Target, an archaeal VapC family toxin of a type II toxin-antitoxin system: MPYVYDTYAVLEYLSGNRRYARYFEEDYGFLTVLNLMEVYYAVLTRFGEEAAEEAYSAAATFLLEFGEEDVKEAMKLRFKLRRRGLNISYADALGYHLSLKLKVKFLTGDIVFKGLENVKFVR

Starting nanobody, numbered sequentially along its chain: EVQLVESGGGLVQPGGSLTLSCAASGFTFSNYIMAWYRQAPGKKRELVAYIYLEDKTLYMKSVKGRFTISRDNAKNSVYLQMNSLRAEDTAVYYCAATRLSIDEEYWGQGTLVTVSS

The two are predicted to dock like this:
């Protein structure tokens, strides 16, 4: 069963959190270039460029392309959620929008998403 | 409270071997990337090796083929097997634990390795 991954889930998996293992090792999923940017930076600041390149290359196998309409819809979604007091990142807004569009669950450990539709919450 | 305690440092001749150990407590060990860093006199601390996802490793260029990092999650321990030691390996070696998703990082106090005749 495929998922759209948030950056938190990717980083938790890379850190060794076995609660995320099945979603990357047995299941299948997608992420965007915004997630790749965040993964690269997180690994770069801790372990340097060689490690960041490795992590980026591995995560890039899940890359999902998106268009201009996806950008606009994701931002409108973020705006609506903010009005409900739910503050999510641009990357999460895009990922969550794509999960709704593709009718696959958004995999996240961020408590902000716990009560939202179409979410697989893992913490 | 969180502790990382290194052991196994000492004085060794060039070409010799040492095994460093780091015992961890106070956190869920398997959820962290474990790493060894070193700091030679007058130099910046540098990454030596790290291990994540049980068996995925990365080594700095100068130690690749000579050093091996491993972990034992049942014992909450990480190890650095150092072979074919050289004078330039002389440094204080630090054990570190990192969790990428949150800005969380723990450090040991260090263990001195001196490679000298």
């Amino acid at each position: 069963m495929p998922y759209v991954y948030d950056t938190y889930a990717v980083l938790e998996y890379l850190s060794g959190n076995r609660r995320y293992a099945r979603y990357f090792e047995e299941d299948y999923g997608f992420l965007t270039v915004l997630n790749l940017m965040e993964v690269y930076y997180a690994v770069l600041t801790r372990f340097g460029e060689e490690a960041a390149e490795e992590a980026y290359s591995a995560a890039a196998t899940f890359l999902l392309e998106f268009g201009e309409e996806d950008v606009k819809e994701a931002m409108k979604l973020r705006f609506k959620l903010r009005r409900r007091g739910l503050n999510i990142s641009y990357a999460d807004a895009l990922g969550y929008h794509l999960s709704l569009k593709l009718k696959v669950k958004f995999l996240t450990g961020d408590i902000v998403f716990k009560g939202l539709e179409n979410v697989k919450f893992v913490r | 409270e969180v502790q990382l305690v290194e052991s196994g440092g000492g004085l060794v001749q060039p070409g010799g071997s040492l095994t460093l150990s780091c015992a961890a407590s106070g956190f869920t060990f398997s959820n962290y990337i474990m790493a060894w860093y070193r700091q030679a006199p007058g130099k910046k601390r540098e990454l030596v090796a790290y291990i994540y996802l049980e068996d995925k490793t990365l080594y700095m260029k100068s130690v690749k083929g000579r050093f091996t990092i491993s972990r034992d999650n049942a014992k909450n321990s990480v190890y650095l097997q150092m072979n074919s030691l050289r004078a330039e390996d002389t440094a204080v070696y630090y054990c570190a634990a990192t969790r990428l998703s949150i800005d969380e990082e723990y450090w040991g106090q260090g263990t001195l390795v001196t490679v000298s005749s």

All structures and effects on binding described here are computed predictions, not laboratory measurements.

## Mutant 1

Problem: The starting nanobody is the first parent. What does S101→Y/E105→Y, in its CDR3, do to binding?

Solution: Predicted affinity decreases sharply. In the parent, S101 hydrogen-bonds to target E12 and sits against Y8 and L11, while binder E105 forms a salt bridge with target R46. The mutant cannot be placed reliably on the target. Crowding at 101 or lost charge at 105 could be responsible.

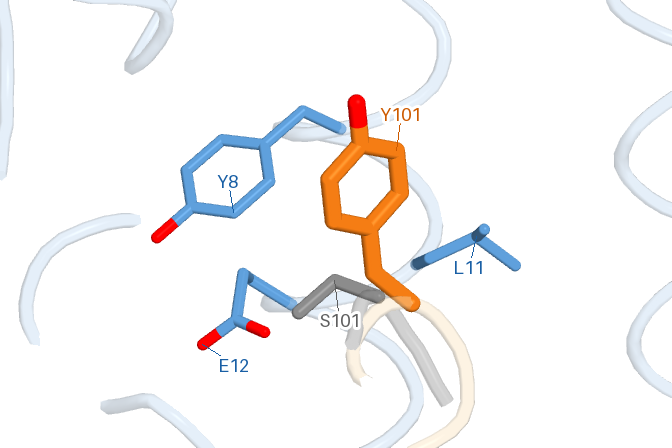
Binder S101→Y beside target Y8, L11 and E12, with the old side chain gray, the new one orange and target residues blue. Here and below, any dashes link polar atoms that lie close in one sampled model; the discussion ignores those that don't recur across predictions.

## Mutant 2

Problem: How does N31→L, in CDR1, compare with the parent?

Solution: Predicted affinity is about the same. Asparagine and leucine both rest against target N17, suggesting that this contact does not need a polar amide. The parent stays.

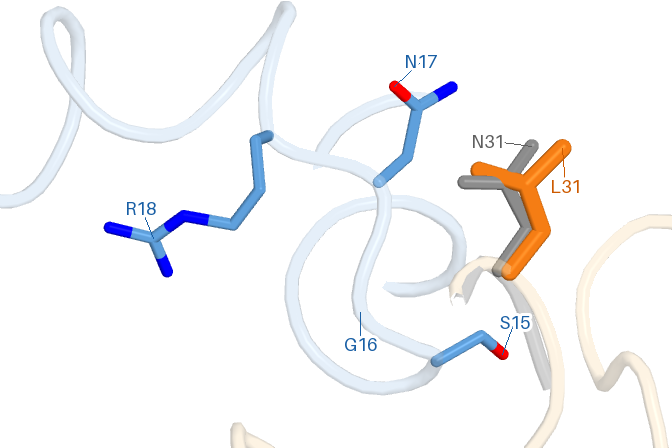
Binder N31→L near target S15, G16, N17 and R18.

## Mutant 3

Problem: What follows from I33→L/L100→Q, in CDR1 and CDR3?

Solution: The mutant is predicted to bind much more weakly, and no dependable complex emerges. The parent's I33 touches target S15 and F47, and its L100 nestles among target L11, V43, R46 and F47. A polar glutamine may suit that largely hydrophobic patch poorly, but the changed shape at 33 could also matter.

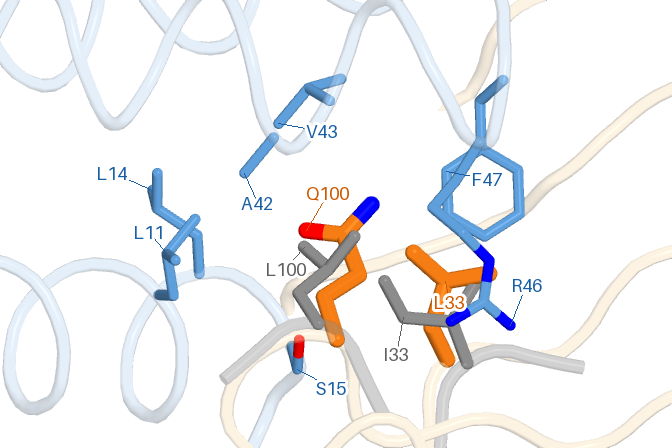
Binder I33→L/L100→Q with target L11, S15, V43, R46 and F47.

## Mutant 4

Problem: T98→Q lengthens a polar side chain in CDR3. What is the effect?

Solution: There is a large decrease in predicted affinity. The parent's compact T98 fits against target R46 and F47. Glutamine may be too long for that space, although the mutant yields no reliable structure to show it.

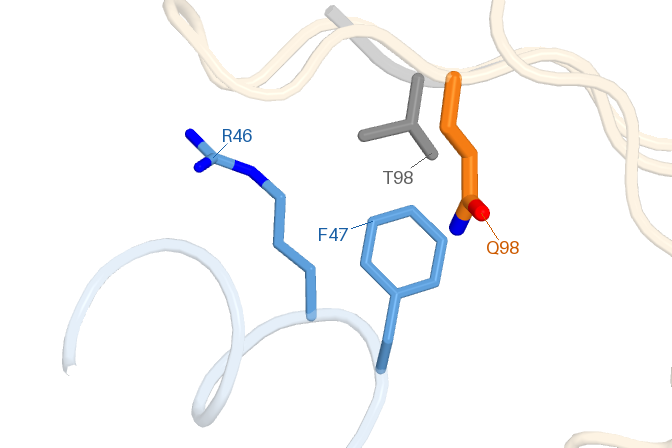
Binder T98→Q beside target R46 and F47.

## Mutant 5

Problem: How does the nanobody fare with L100→D in CDR3?

Solution: It is predicted to bind far more weakly, and its position on the target becomes uncertain. L100 lies against target L11, V43, R46 and F47. Aspartate probably gives up hydrophobic packing and brings a charge that is costly to bury, even with R46 nearby.

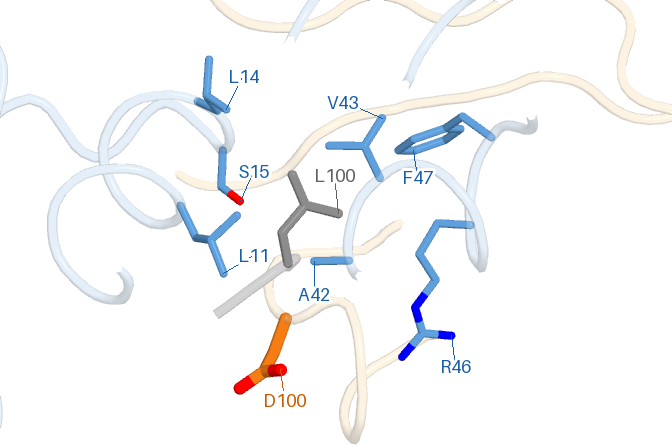
Binder L100→D, laid onto the parent's pose, with target L11, V43, R46 and F47.

## Mutant 6

Problem: Y52→R puts a positive charge in CDR2. What happens?

Solution: Predicted affinity increases greatly. The tyrosine's hydrogen bond to target E54 becomes a salt bridge, a plausible source of the gain. Neighbouring contacts shift too: binder L53 leaves target Y13 for S15 and G16, and takes over from binder Y32 in forming a backbone hydrogen bond with S15. Binder N31 loses touch with target N17. This mutant becomes the parent.

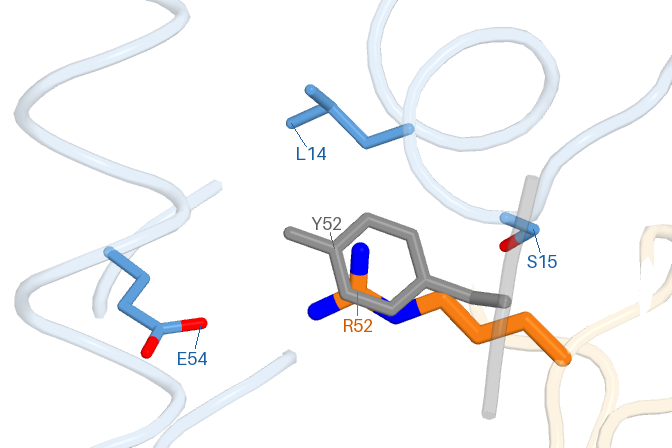
Binder Y52→R with target L14, S15 and E54.

## Mutant 7

Problem: Does L58→F, in CDR2, alter binding?

Solution: The mutant is predicted to bind about as tightly as the parent. Leucine rests on target A51, whereas phenylalanine only grazes target E50, so the ring seems to add little. The replacement is not kept.

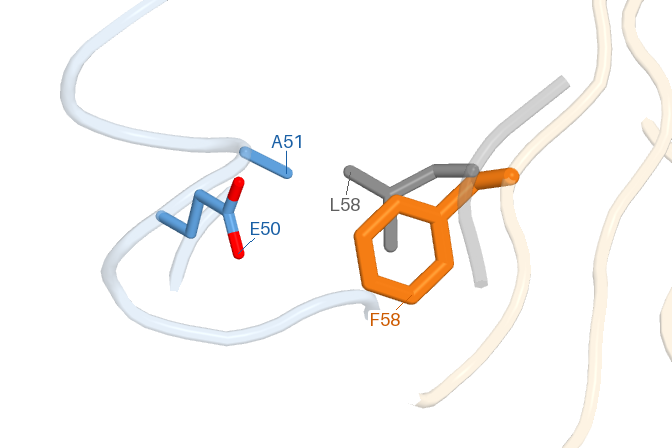
Binder L58→F beside target E50 and A51.

## Mutant 8

Problem: S101→A removes a hydroxyl from CDR3. What is the result?

Solution: Predicted affinity hardly changes. Alanine loses serine's hydrogen bond to target E12 but still fits against Y8 and E12, which suggests that the bond contributes little. The parent keeps S101.

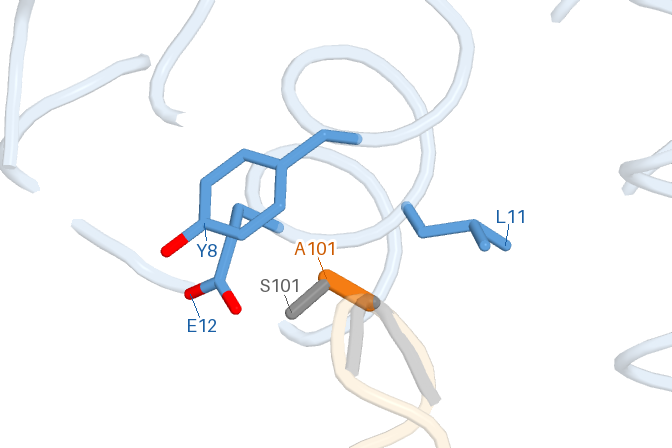
Binder S101→A with target Y8, L11 and E12.

## Mutant 9

Problem: What does the CDR3 pair T98→Y/S101→L do?

Solution: Predicted affinity decreases steeply, with no trustworthy bound arrangement. In the parent, T98 meets target R46 and F47, and binder S101 meets target Y8 and E12. Both replacements add bulk where room may be limited, and their effects cannot be separated.

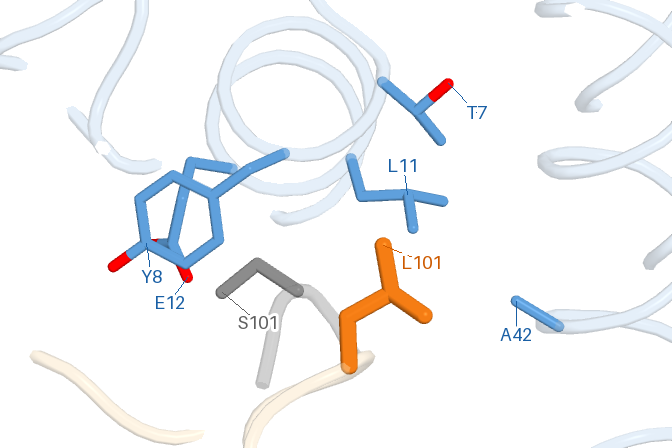
Binder S101→L among target T7, Y8, L11, E12 and A42.

## Mutant 10

Problem: How does L53→H, in CDR2, affect binding?

Solution: The mutant is predicted to bind much more weakly. Leucine lies along target S15, G16 and N17, with a backbone hydrogen bond to S15. Histidine instead touches target Y13 and G16, and the bond with S15 reverts to binder Y32. The binder's E54 also leaves target G16 and R18 and approaches target E25. The loop's altered seating and this meeting of negative charges may both contribute.

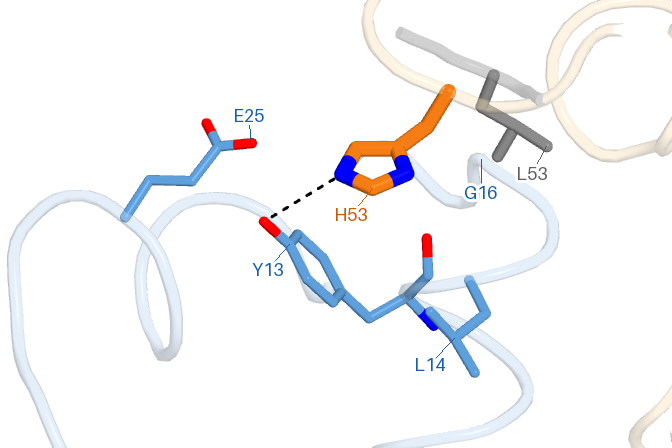
Binder L53→H, with the parent laid onto the new pose, near target Y13, L14, G16 and E25.

## Mutant 11

Problem: What is the effect of I33→T in CDR1?

Solution: Predicted affinity decreases. Isoleucine spans target S15 and F47, while the smaller, more polar threonine reaches only F47. Binder L100 gains contact with target A42 and V43, apparently too little to compensate.

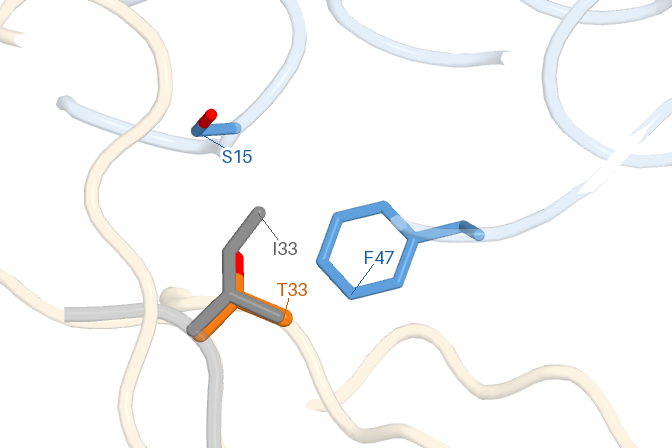
Binder I33→T beside target S15 and F47.

## Mutant 12

Problem: T98→G/L100→F shrinks one CDR3 residue and enlarges another. How does it fare?

Solution: It is predicted to bind far more weakly, and no convincing complex forms. Glycine removes the side chain that meets target R46 and F47, while phenylalanine puts a rigid ring where leucine fits against target L11, R46 and F47. Either could spoil the fit.

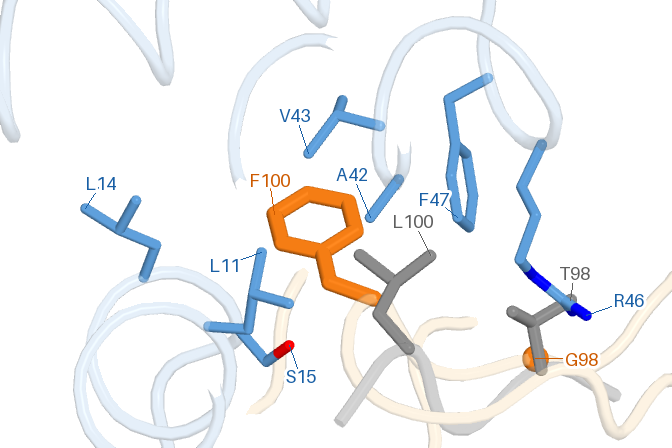
Binder T98→G/L100→F with target L11, V43, R46 and F47.

## Mutant 13

Problem: What happens with I33→S in CDR1?

Solution: Predicted affinity decreases greatly. Serine only brushes target S15 and F47, where isoleucine sits snugly. The order of isoleucine, then threonine, then serine suggests that nonpolar bulk matters at this position.

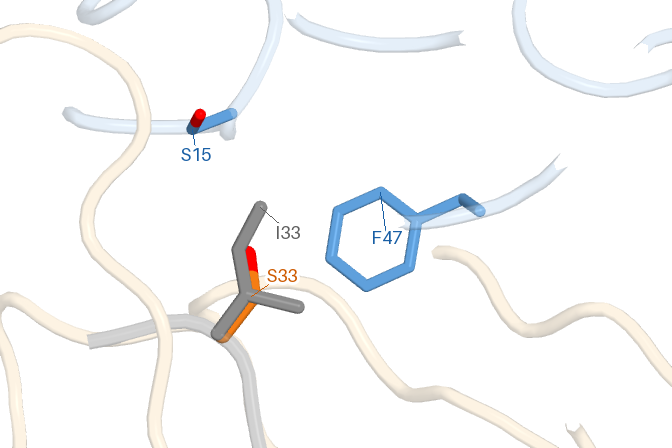
Binder I33→S beside target S15 and F47.

## Mutant 14

Problem: E54→D shortens an acidic side chain in the binder's CDR2. What follows?

Solution: The mutant is predicted to bind more tightly. Glutamate touches target G16 and R18, whereas aspartate keeps only G16, and binder Y50 loses contact with target A51. These contacts do not explain the gain. The mutant becomes the parent, carrying R52 and D54.

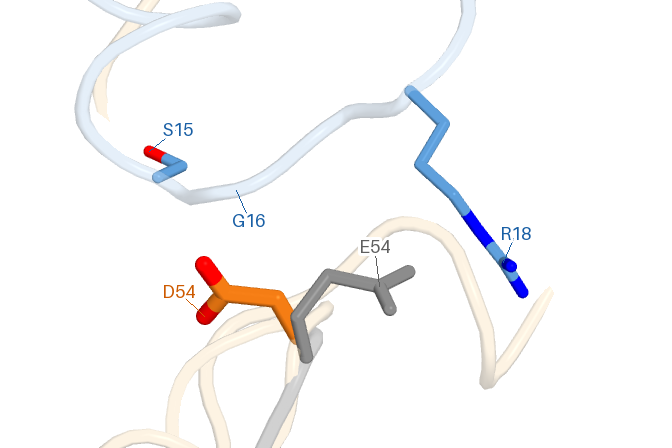
Binder E54→D near target S15, G16 and R18.

## Mutant 15

Problem: How does N31→L/L53→G, in CDR1 and CDR2, compare with the parent?

Solution: Predicted affinity decreases. L31 reaches target N17, where the parent's N31 has no steady contact. Glycine keeps the backbone hydrogen bond to target S15 but loses leucine's packing along S15, G16 and N17. Binder R52 and T98 gain hydrogen bonds, while binder E105 loses its salt bridge to target R46. Since N31→L is neutral in an earlier parent, glycine is the likelier cause, though it is not tested alone.

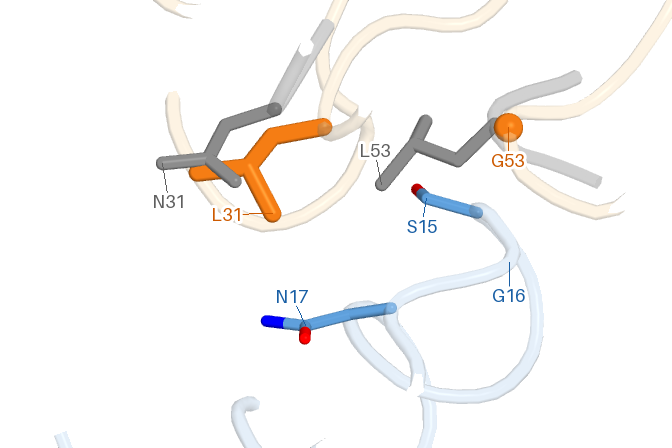
Binder N31→L/L53→G with target S15, G16 and N17.

## Mutant 16

Problem: What does E104→W do in CDR3?

Solution: The mutant is predicted to bind more weakly. Both side chains merely skim target R46. Nearby, binder I102 gives up contact with target Y8 and gains a backbone hydrogen bond to R46. The cost may come from a shifted loop or the lost negative charge, but the direct contacts do not settle it.

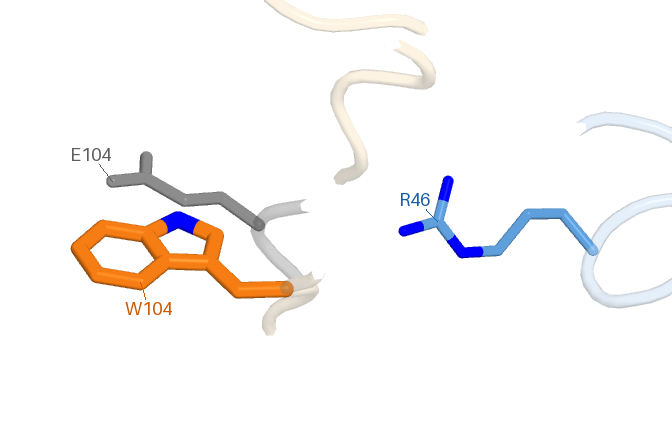
Binder E104→W beside target R46.

## Mutant 17

Problem: How does binding respond to S101→W in CDR3?

Solution: Predicted affinity decreases sharply. Tryptophan lies against target T7, Y8 and L11, but serine's packing and hydrogen bond with E12 disappear, and binder I102 comes away from target Y8. Because alanine drops the same hydrogen bond without evident cost, bulk is the more probable problem.

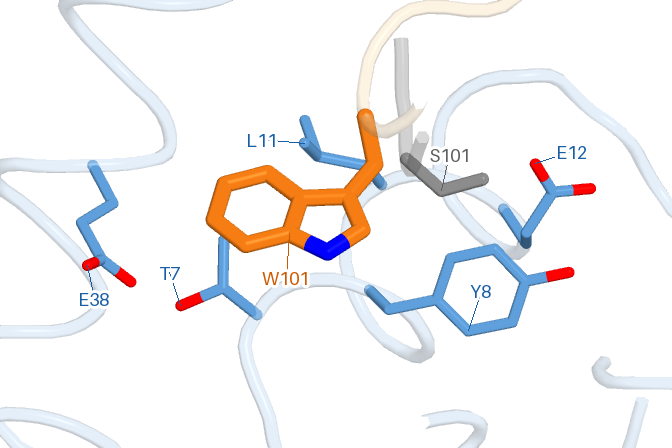
Binder S101→W among target T7, Y8, L11, E12 and E38.

## Mutant 18

Problem: What is the result of L58→F/T98→V, in CDR2 and CDR3?

Solution: Predicted affinity increases. F58 rests on target E50 where leucine touches A51, and binder V98 keeps threonine's contacts with target R46 and F47. Valine has a similar shape with a methyl in place of the hydroxyl, which may suit the F47 ring. L58→F alone is neutral in an earlier parent, pointing toward valine, but the pair may act together. This mutant becomes the parent.

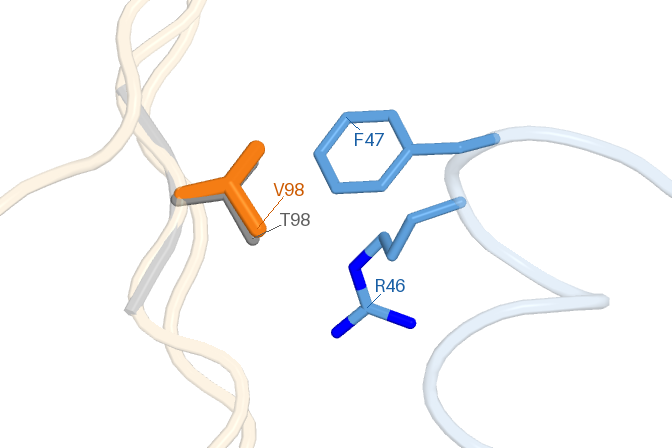
Binder T98→V beside target R46 and F47.

## Mutant 19

Problem: What does S101→Y, in CDR3, do on its own?

Solution: The mutant is predicted to bind more weakly. Tyrosine touches target T7, Y8 and L11 but gives up serine's hold on E12. Binder R99 loses its hydrogen bond to target Y8, and binder I102 loses its packing there. As with tryptophan, a large ring seems to displace its neighbours, and added contacts elsewhere do not make up for it.

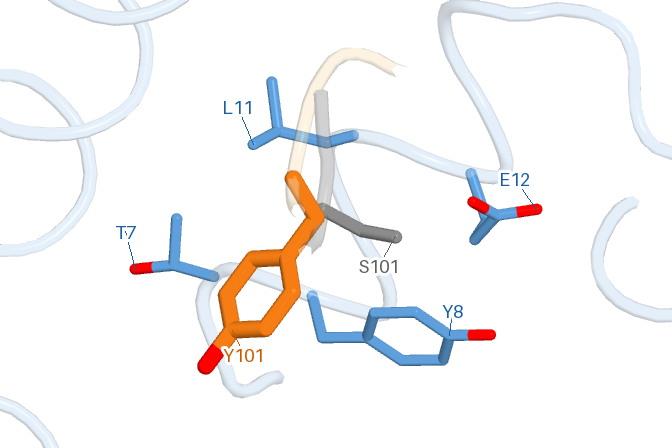
Binder S101→Y with target T7, Y8, L11 and E12.

## What the predictions favor

The best design overall is mutant 18, which carries Y52→R/E54→D/L58→F/T98→V and is predicted to bind much more tightly than the starting nanobody.

Its sequence: EVQLVESGGGLVQPGGSLTLSCAASGFTFSNYIMAWYRQAPGKKRELVAYIRLDDKTFYMKSVKGRFTISRDNAKNSVYLQMNSLRAEDTAVYYCAAVRLSIDEEYWGQGTLVTVSS

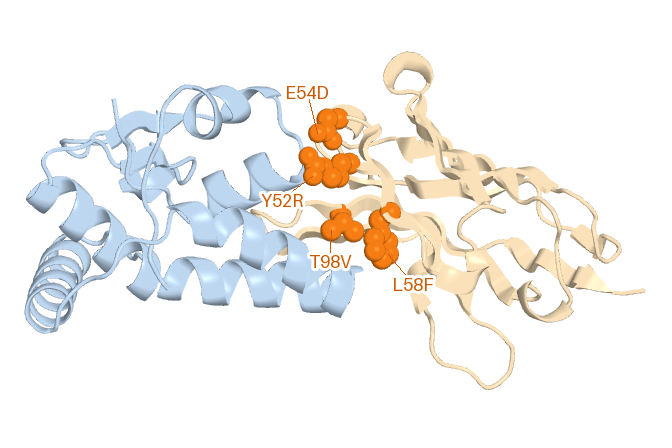
The whole final complex, with the target pale blue, the binder pale orange and the side chains that differ from the start as orange spheres.

The predictions favor closely fitting hydrophobic side chains around target F47: binder I33, V98 and L100, supported by L47 and Y50. Complementary charges border this patch. Binder D103 and E105 pair with target R46, whose backbone also hydrogen-bonds to binder Y37, and binder R99 pairs with target E12.

In CDR2, they favor arginine at 52, leucine at 53 and aspartate at 54, set against the target stretch from L14 to N17. In the final complex, R52 hydrogen-bonds to the backbone of target L14 and rests on S15, so its value may not depend on the earlier salt bridge. Position 58 accepts leucine or phenylalanine, and 101 suits a small residue, serine or alanine.

The replacements to avoid, by these predictions, are small polar residues at 33, histidine and probably glycine at 53, glutamine at 98, aspartate at 100, large rings at 101 and tryptophan at 104.